# Designing a minibinder for a Salix pectinesterase inhibitor domain-containing protein

The target is a pectinesterase inhibitor domain-containing protein from Salix, possibly one domain of it.

Target sequence: MEDYGFCNRVFHENMESPEIDHVGLTAIAMEQTITNATSTHEYISDLLRRTTDQSLRNVLVACENAFGIVESSFGAAMQSFHRKEYDDMLKLEQVAPRAQASCETSFTAPPSPPNPLLERNREMRILITMAIVSGKEILKF

Starting binder: MSAFKKFFKAIKKYAKKHGINPVATIDKYVDEIEDSADYLSPEQLEELLESLFKLLIKILKKKKKKQ

This is the structural model for those sequences.
Amino acid sequence: MEDYGFCNRVFHENMESPEIDHVGLTAIAMEQTITNATSTHEYISDLLRRTTDQSLRNVLVACENAFGIVESSFGAAMQSFHRKEYDDMLKLEQVAPRAQASCETSFTAPPSPPNPLLERNREMRILITMAIVSGKEILKF
Amino acid sequence: MSAFKKFFKAIKKYAKKHGINPVATIDKYVDEIEDSADYLSPEQLEELLESLFKLLIKILKKKKKKQ
Repeated sequence: MEDYGFCNRVFHENMESPEIDHVGLTAIAMEQTITNATSTHEYISDLLRRTTDQSLRNVLVACENAFGIVESSFGAAMQSFHRKEYDDMLKLEQVAPRAQASCETSFTAPPSPPNPLLERNREMRILITMAIVSGKEILKF
Repeated sequence: MSAFKKFFKAIKKYAKKHGINPVATIDKYVDEIEDSADYLSPEQLEELLESLFKLLIKILKKKKKKQ
């Protein structure tokens, strides 16, 4: 049957380990964050193909860059995670909140075009924070 | 379905597969965070997510201890 992607693989790999709590949950949170960022990046690209209003296009370009940074920083964090370098992982994850927030604030600056990314930015903000929290919990162990 | 809820769907599916009853409060937490995220400070969001993460760990550890 269909592998649920990275989430399913992480559970199977971590079931061979006796501790599928802190590390496994962190891996899942990071995978969901990367998946959401990639999906939103693609969604913004689709919006740009269909958008002619220049003020909205300017914000969407800024957001495309921001979500690229989220993807890149979490990609690097995942590599550090696989090397069990969790403090480096956390430093890389912490690049993402400011990048994601820059997209949100771009919609509030005049001329303040209608925001087609409200729900996606809310989801991204939640997922980034969950990944950071889970990473901090690993470091307490 | 939101990416946040997809994450918890996967966790709940894993818990049920291994005989762990998902706590109804997990769903309530997820809904509360989704509904209030726009009104929470970064510190408040982090605190709620920390509480949720700790609840998840308790649920998963409880099952492993019983097996």

All structures and binding changes here are computed predictions, not measurements.

## Around the target's I20 and H22

Is binding gained or reduced with Y to R at position 14 and K to L at position 61? The binder's Y14 rests on the target's I20, and K61 grazes the target's D21 and H22.

Prediction: Neither; it's about unchanged, so the starting design remains the parent sequence. R14 still lies against I20, perhaps through its long hydrocarbon stem, and L61 only brushes I20 and H22.

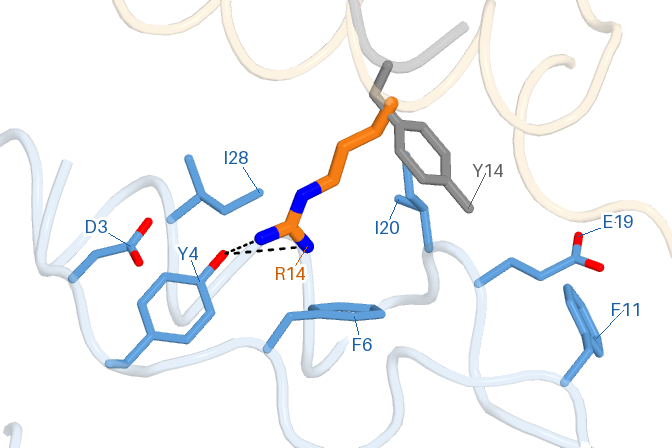
Y to R at position 14 near the target's E19 and I20, with the old side chain gray, the new one orange and target residues blue. Only one of the repeated predictions is pictured each time, with dashes for its possible hydrogen bonds; a bond that most other predictions lack is treated as absent in the text.

With Y to F at position 14 and I to Y at position 57, is binding tightened or loosened? Y14 meets the target's I20, while I57 sits against its D21, H22 and L25.

Prediction: Seemingly neither, and the parent sequence stays. F14 keeps the I20 contact, suggesting the hydroxyl is dispensable here. Y57 retains only H22, while the binder's F4 picks up the target's M130.

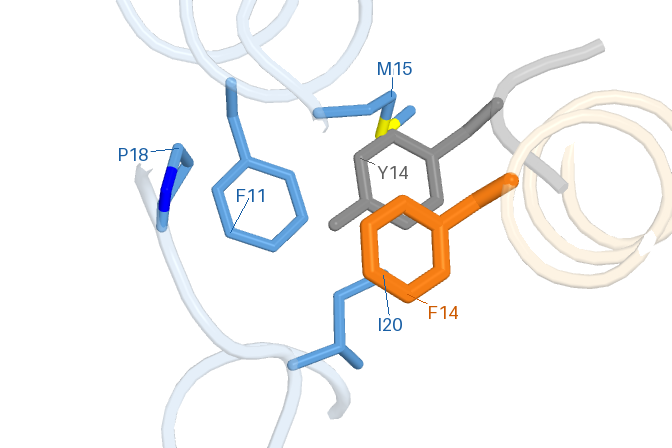
Y to F at position 14, beside the target's M15, P18 and I20.

## The central helices and their charged rim

Is a candidate with D to V at position 38, E to F at position 46 and K to D at position 64 the better binder? D38 forms salt bridges with the target's R122 and R125, E46 meets its V133 and K136, and K64 touches its I20.

Prediction: No, far worse, with no reliable placement on the target. Removing acids that face positive charges is a plausible cause, though no mutation is isolated.

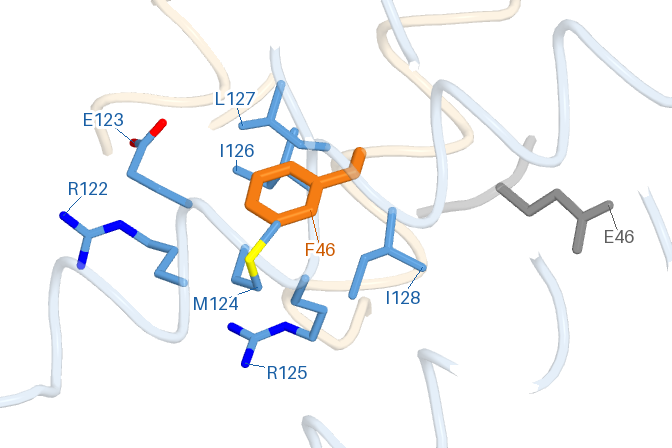
E to F at position 46, overlaid on the parent's pose, with target residues R122 to I128.

Is binding gained or reduced with F to V at position 7 and L to Y at position 45? F7 nestles among the target's I28, A29, Q32 and M130, and L45 lies on its R125, I126 and T129.

Prediction: Greatly reduced, and the binder's position becomes uncertain. Valine may underfill the ring's space, or tyrosine may crowd the leucine's.

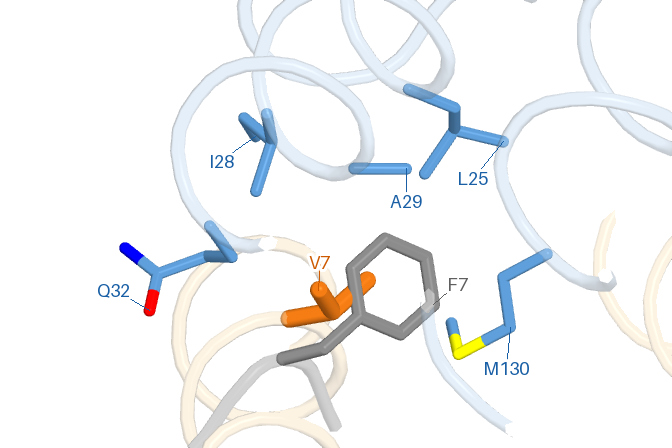
F to V at position 7, among the target's I28, A29, Q32 and M130.

With Y to R at position 14, L to N at position 49 and F to L at position 53, is binding tightened or loosened? Y14 touches the target's I20, L49 covers its I126, T129 and M130, and F53 spans H22, L25, M130, S134 and E137.

Prediction: Much loosened, by the look of it, with no convincing complex. R14 was tolerated earlier, so suspicion falls on the other mutations, especially a polar asparagine on a greasy patch.

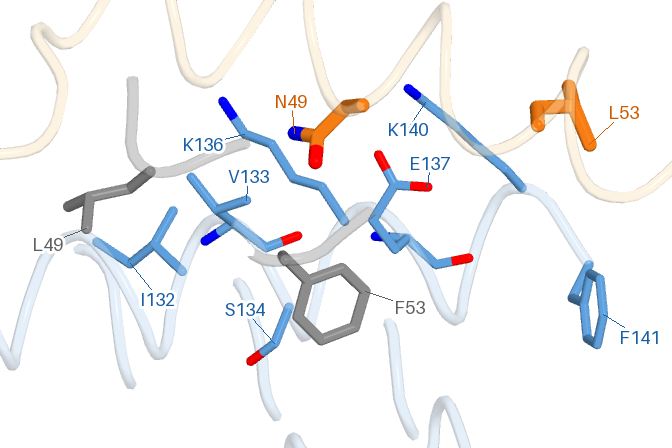
L to N at position 49 and F to L at position 53, overlaid on the parent's pose, with the target's V133, S134 and E137.

Is a candidate with S to W at position 2, F to M at position 4 and I to V at position 57 the better binder? S2 touches the target's E123. F4 makes a backbone hydrogen bond to E123 and leans on I126, while I57 meets D21, H22 and L25.

Prediction: No, worse. W2 finds no stable partner, M4 keeps I126 but loses the hydrogen bond, and V57 reaches only H22. Thinner contact at both ends may be responsible.

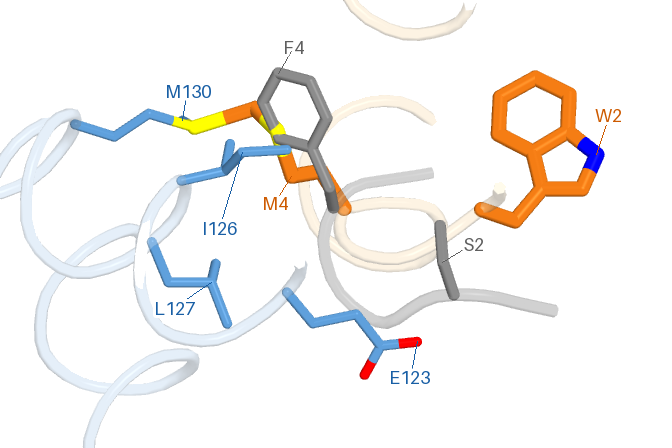
S to W at position 2 and F to M at position 4, near the target's E123 and I126.

Is binding gained or reduced with F to E at position 7 and I to L at position 57? F7 occupies the target's patch around I28, A29 and M130, and I57 lies on its D21, H22 and L25.

Prediction: Sharply reduced, leaving no dependable binding mode. Burying a charge on that mostly nonpolar patch seems likelier to hurt than exchanging similar hydrocarbons.

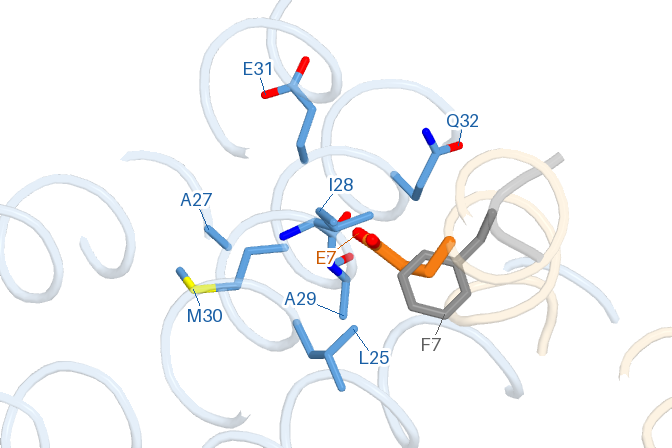
F to E at position 7, overlaid on the parent's pose, near the target's I28, A29 and Q32.

With F to E at position 7 and D to E at position 38, is binding tightened or loosened? F7 covers that same patch, and D38 pairs with the target's R122 and R125.

Prediction: Loosened a great deal, it appears, and the binder cannot be placed confidently. Position 38 keeps its charge, so the recurring E7 is the stronger suspect.

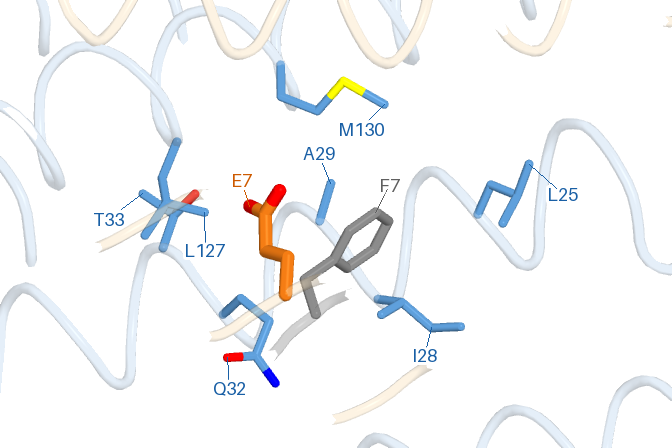
F to E at position 7, overlaid on the parent's pose, with the target's I28, Q32 and M130.

Is a candidate with K to R at position 13 and L to T at position 49 the better binder? K13 has no lasting target contact, whereas L49 sits on the target's I126, T129 and M130.

Prediction: No, far worse, with no settled docking. Position 13 changes little, so a shorter, more polar residue at 49 probably does the damage, echoing the asparagine candidate.

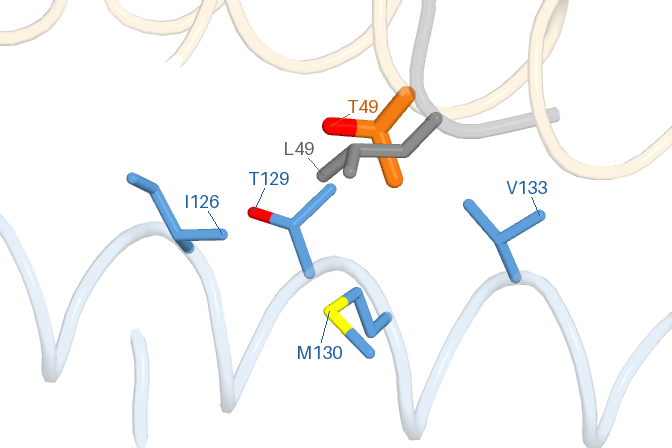
L to T at position 49, facing the target's I126, T129, M130 and V133.

## From the target's I28 to its V133

Is binding gained or reduced with A to K at position 10 and L to M at position 40? A10 just grazes the target's F11, and L40, in a loop, has no consistent target contact.

Prediction: Gained, and this candidate becomes the parent sequence. K10 lightly touches the target's I28 and Q32, while M40 still lacks a partner. These sparse contacts don't explain the gain.

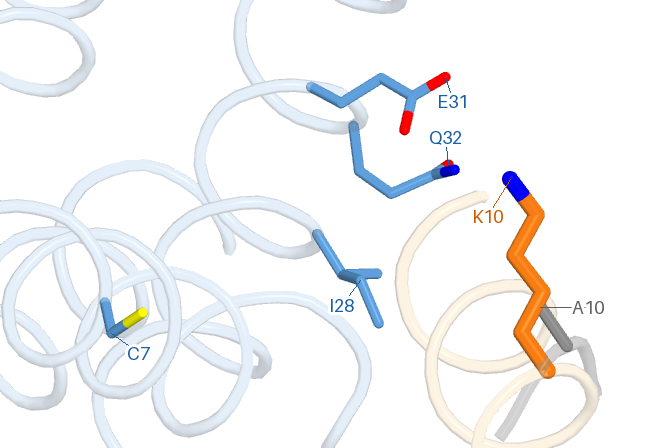
A to K at position 10, near the target's I28, E31 and Q32.

With E to Q at position 50, F to L at position 53 and I to Y at position 57, is binding tightened or loosened? E50 touches the target's V133 and pairs with K140, close to the like-charged E137. F53 now meets H22, L25, S134 and E137, and I57 meets D21, H22 and L25.

Prediction: Loosened, by the look of it. Q50 keeps V133 but gives up the salt bridge, L53 shifts to M130, V133 and S134, and Y57 keeps D21 and H22. The binder's positions 53, 57 and 60 all lose the target's L25, which may matter alongside the missing charge.

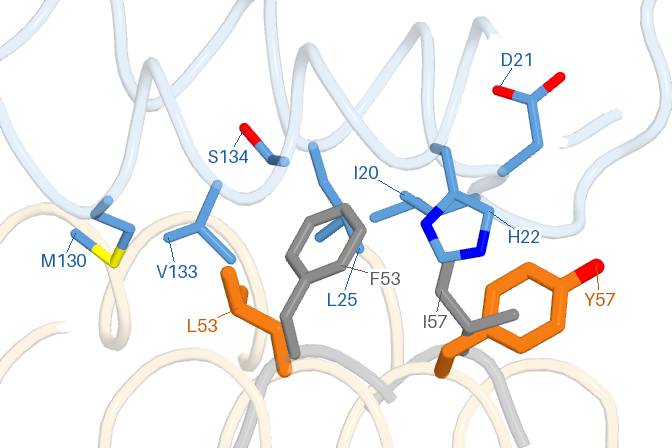
F to L at position 53 and I to Y at position 57, around the target's H22, L25 and M130.

Is a candidate with Y to N at position 14 and L to V at position 56 the better binder? Y14 leans on the target's I20, and L56 skims its L25.

Prediction: No, worse. N14 hardly reaches I20, V56 loses contact, and the binder's F53 slips off the target's H22 and E137. Both replacements may simply be too short.

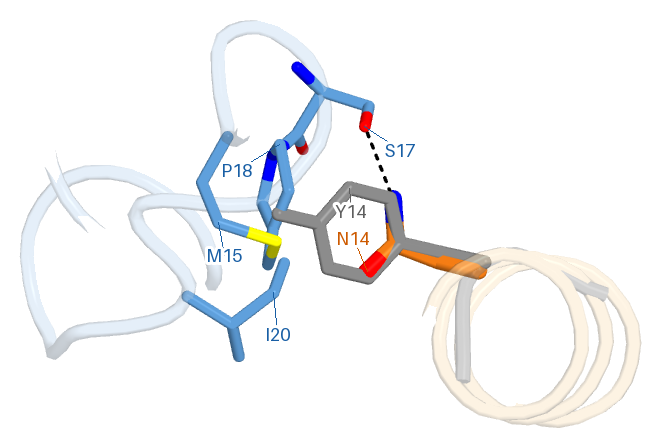
Y to N at position 14, with the parent overlaid on the new pose, near the target's P18 and I20.

## Around the target's M130 and R125

Is binding gained or reduced with F to W at position 4 and F to Y at position 7? F4 hydrogen-bonds through its backbone to the target's E123 and contacts I126 and M130. F7 contacts I28, A29, Q32 and M130.

Prediction: Heavily reduced, with no trustworthy arrangement. Both residues stay aromatic, so the added bulk or polar groups may not fit.

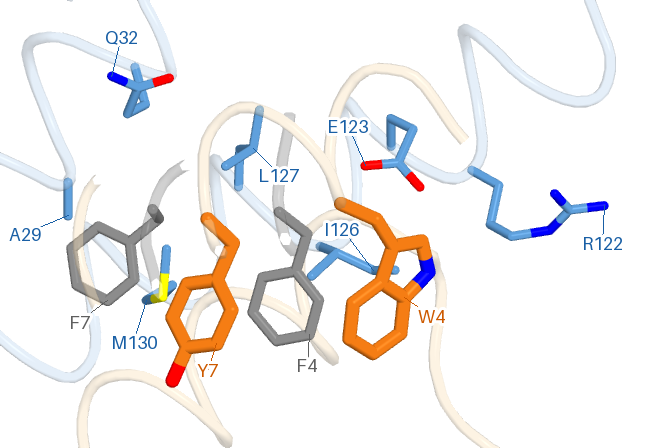
F to W at position 4 and F to Y at position 7, overlaid on the parent's pose, near the target's A29, I126 and M130.

With F to G at position 7 and L to F at position 60, is binding tightened or loosened? F7 fills the target's patch between I28 and M130, and L60 touches its I20 and L25.

Prediction: Apparently much loosened, with the docking unresolved. Glycine would leave a hole and could weaken the helix, though F60 may contribute too.

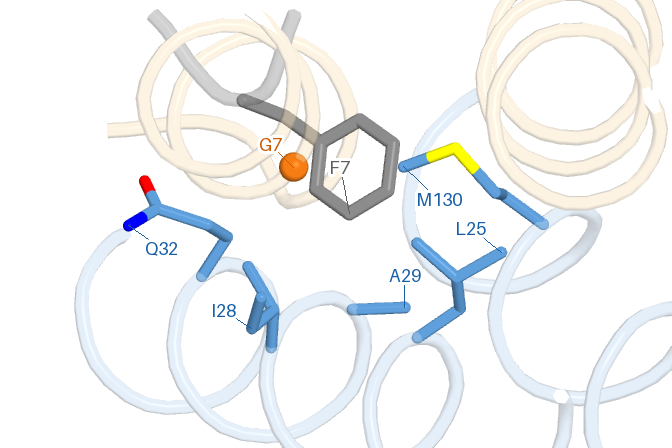
F to G at position 7, overlaid on the parent's pose, by the target's I28, A29 and M130.

Is a candidate with F to Y at position 8, Y to L at position 14 and E to M at position 46 the better binder? F8 touches the target's M130, Y14 its I20, and E46 its V133, with a salt bridge to K136.

Prediction: No, far worse, and no clear complex emerges. A hydroxyl near M130, a shorter reach toward I20 or the lost acid could each be involved.

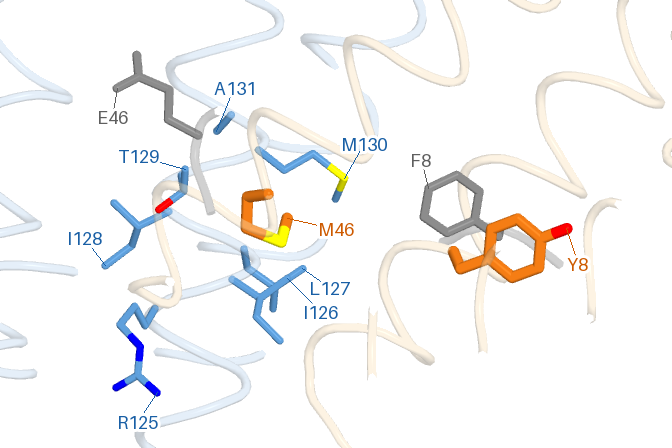
F to Y at position 8 and E to M at position 46, overlaid on the parent's pose, with target residues R125 to A131.

Is binding gained or reduced with P to D at position 42, F to L at position 53 and K to R at position 64? P42 has no regular target contact, F53 meets the target's H22, L25, S134 and E137, and K64 pairs with its E19.

Prediction: Gained, making this the new parent sequence. D42 forms a salt bridge with the target's R125 as D38 loses its own, L53 settles on L25, M130 and S134, and R64 disengages. Elsewhere, K10 pairs with the target's E31, Y14 hydrogen-bonds to the P18 backbone, M40's backbone bonds to R125, and E46 loses K136. The new network around R125 may help, but no single mutation can take the credit.

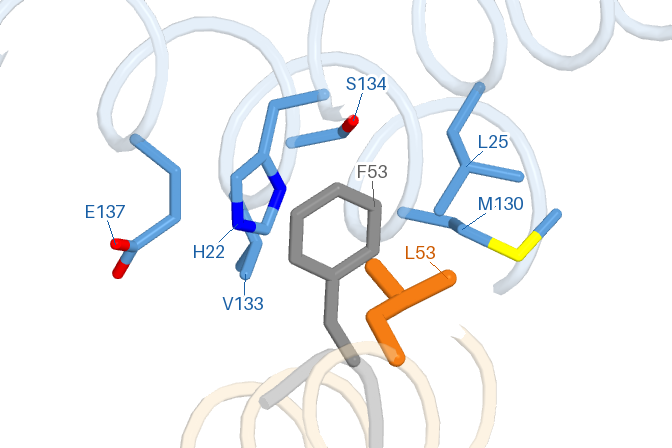
F to L at position 53, among the target's L25, M130 and S134.

## The overall interface

That candidate is the best overall, predicted to bind far better than the start. It carries K10, M40, D42, L53 and R64.

Final binder: MSAFKKFFKKIKKYAKKHGINPVATIDKYVDEIEDSADYMSDEQLEELLESLLKLLIKILKKKRKKQ

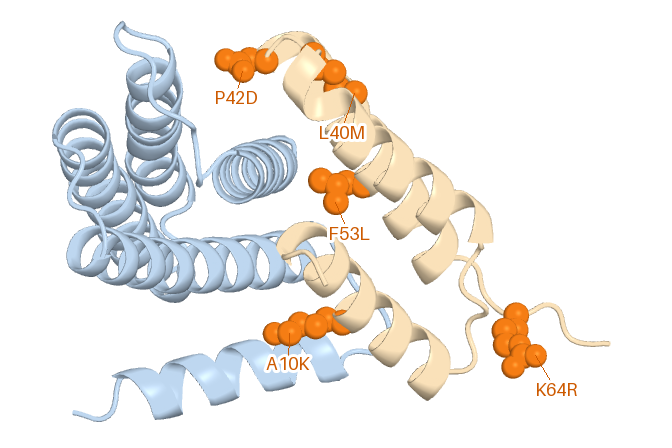
The final complex, target pale blue and binder pale orange, with side chains that differ from the start as orange spheres.

The predictions favor a hydrophobic center, with the binder's F4, F7, L45 and L49 covering the target's I28, A29, I126, T129 and M130. Keep phenylalanine at 7 and leucine at 49: every candidate replacing either fares far worse, though always alongside other mutations. The binder's I11, L53 and I57 cover the target's L25, with leucine at 53 succeeding in only one combination. Position 14 appears to want a long or aromatic side chain that reaches the target's I20.

At the rim, the predictions favor complementary charges: binder acids at 38, 42 and 50 facing the target's R122, R125 and K140, and lysine at 10 facing its E31. Avoid small or polar residues in the center, enlarging its phenylalanines, and swapping the acids at 38 and 46 for hydrophobic side chains.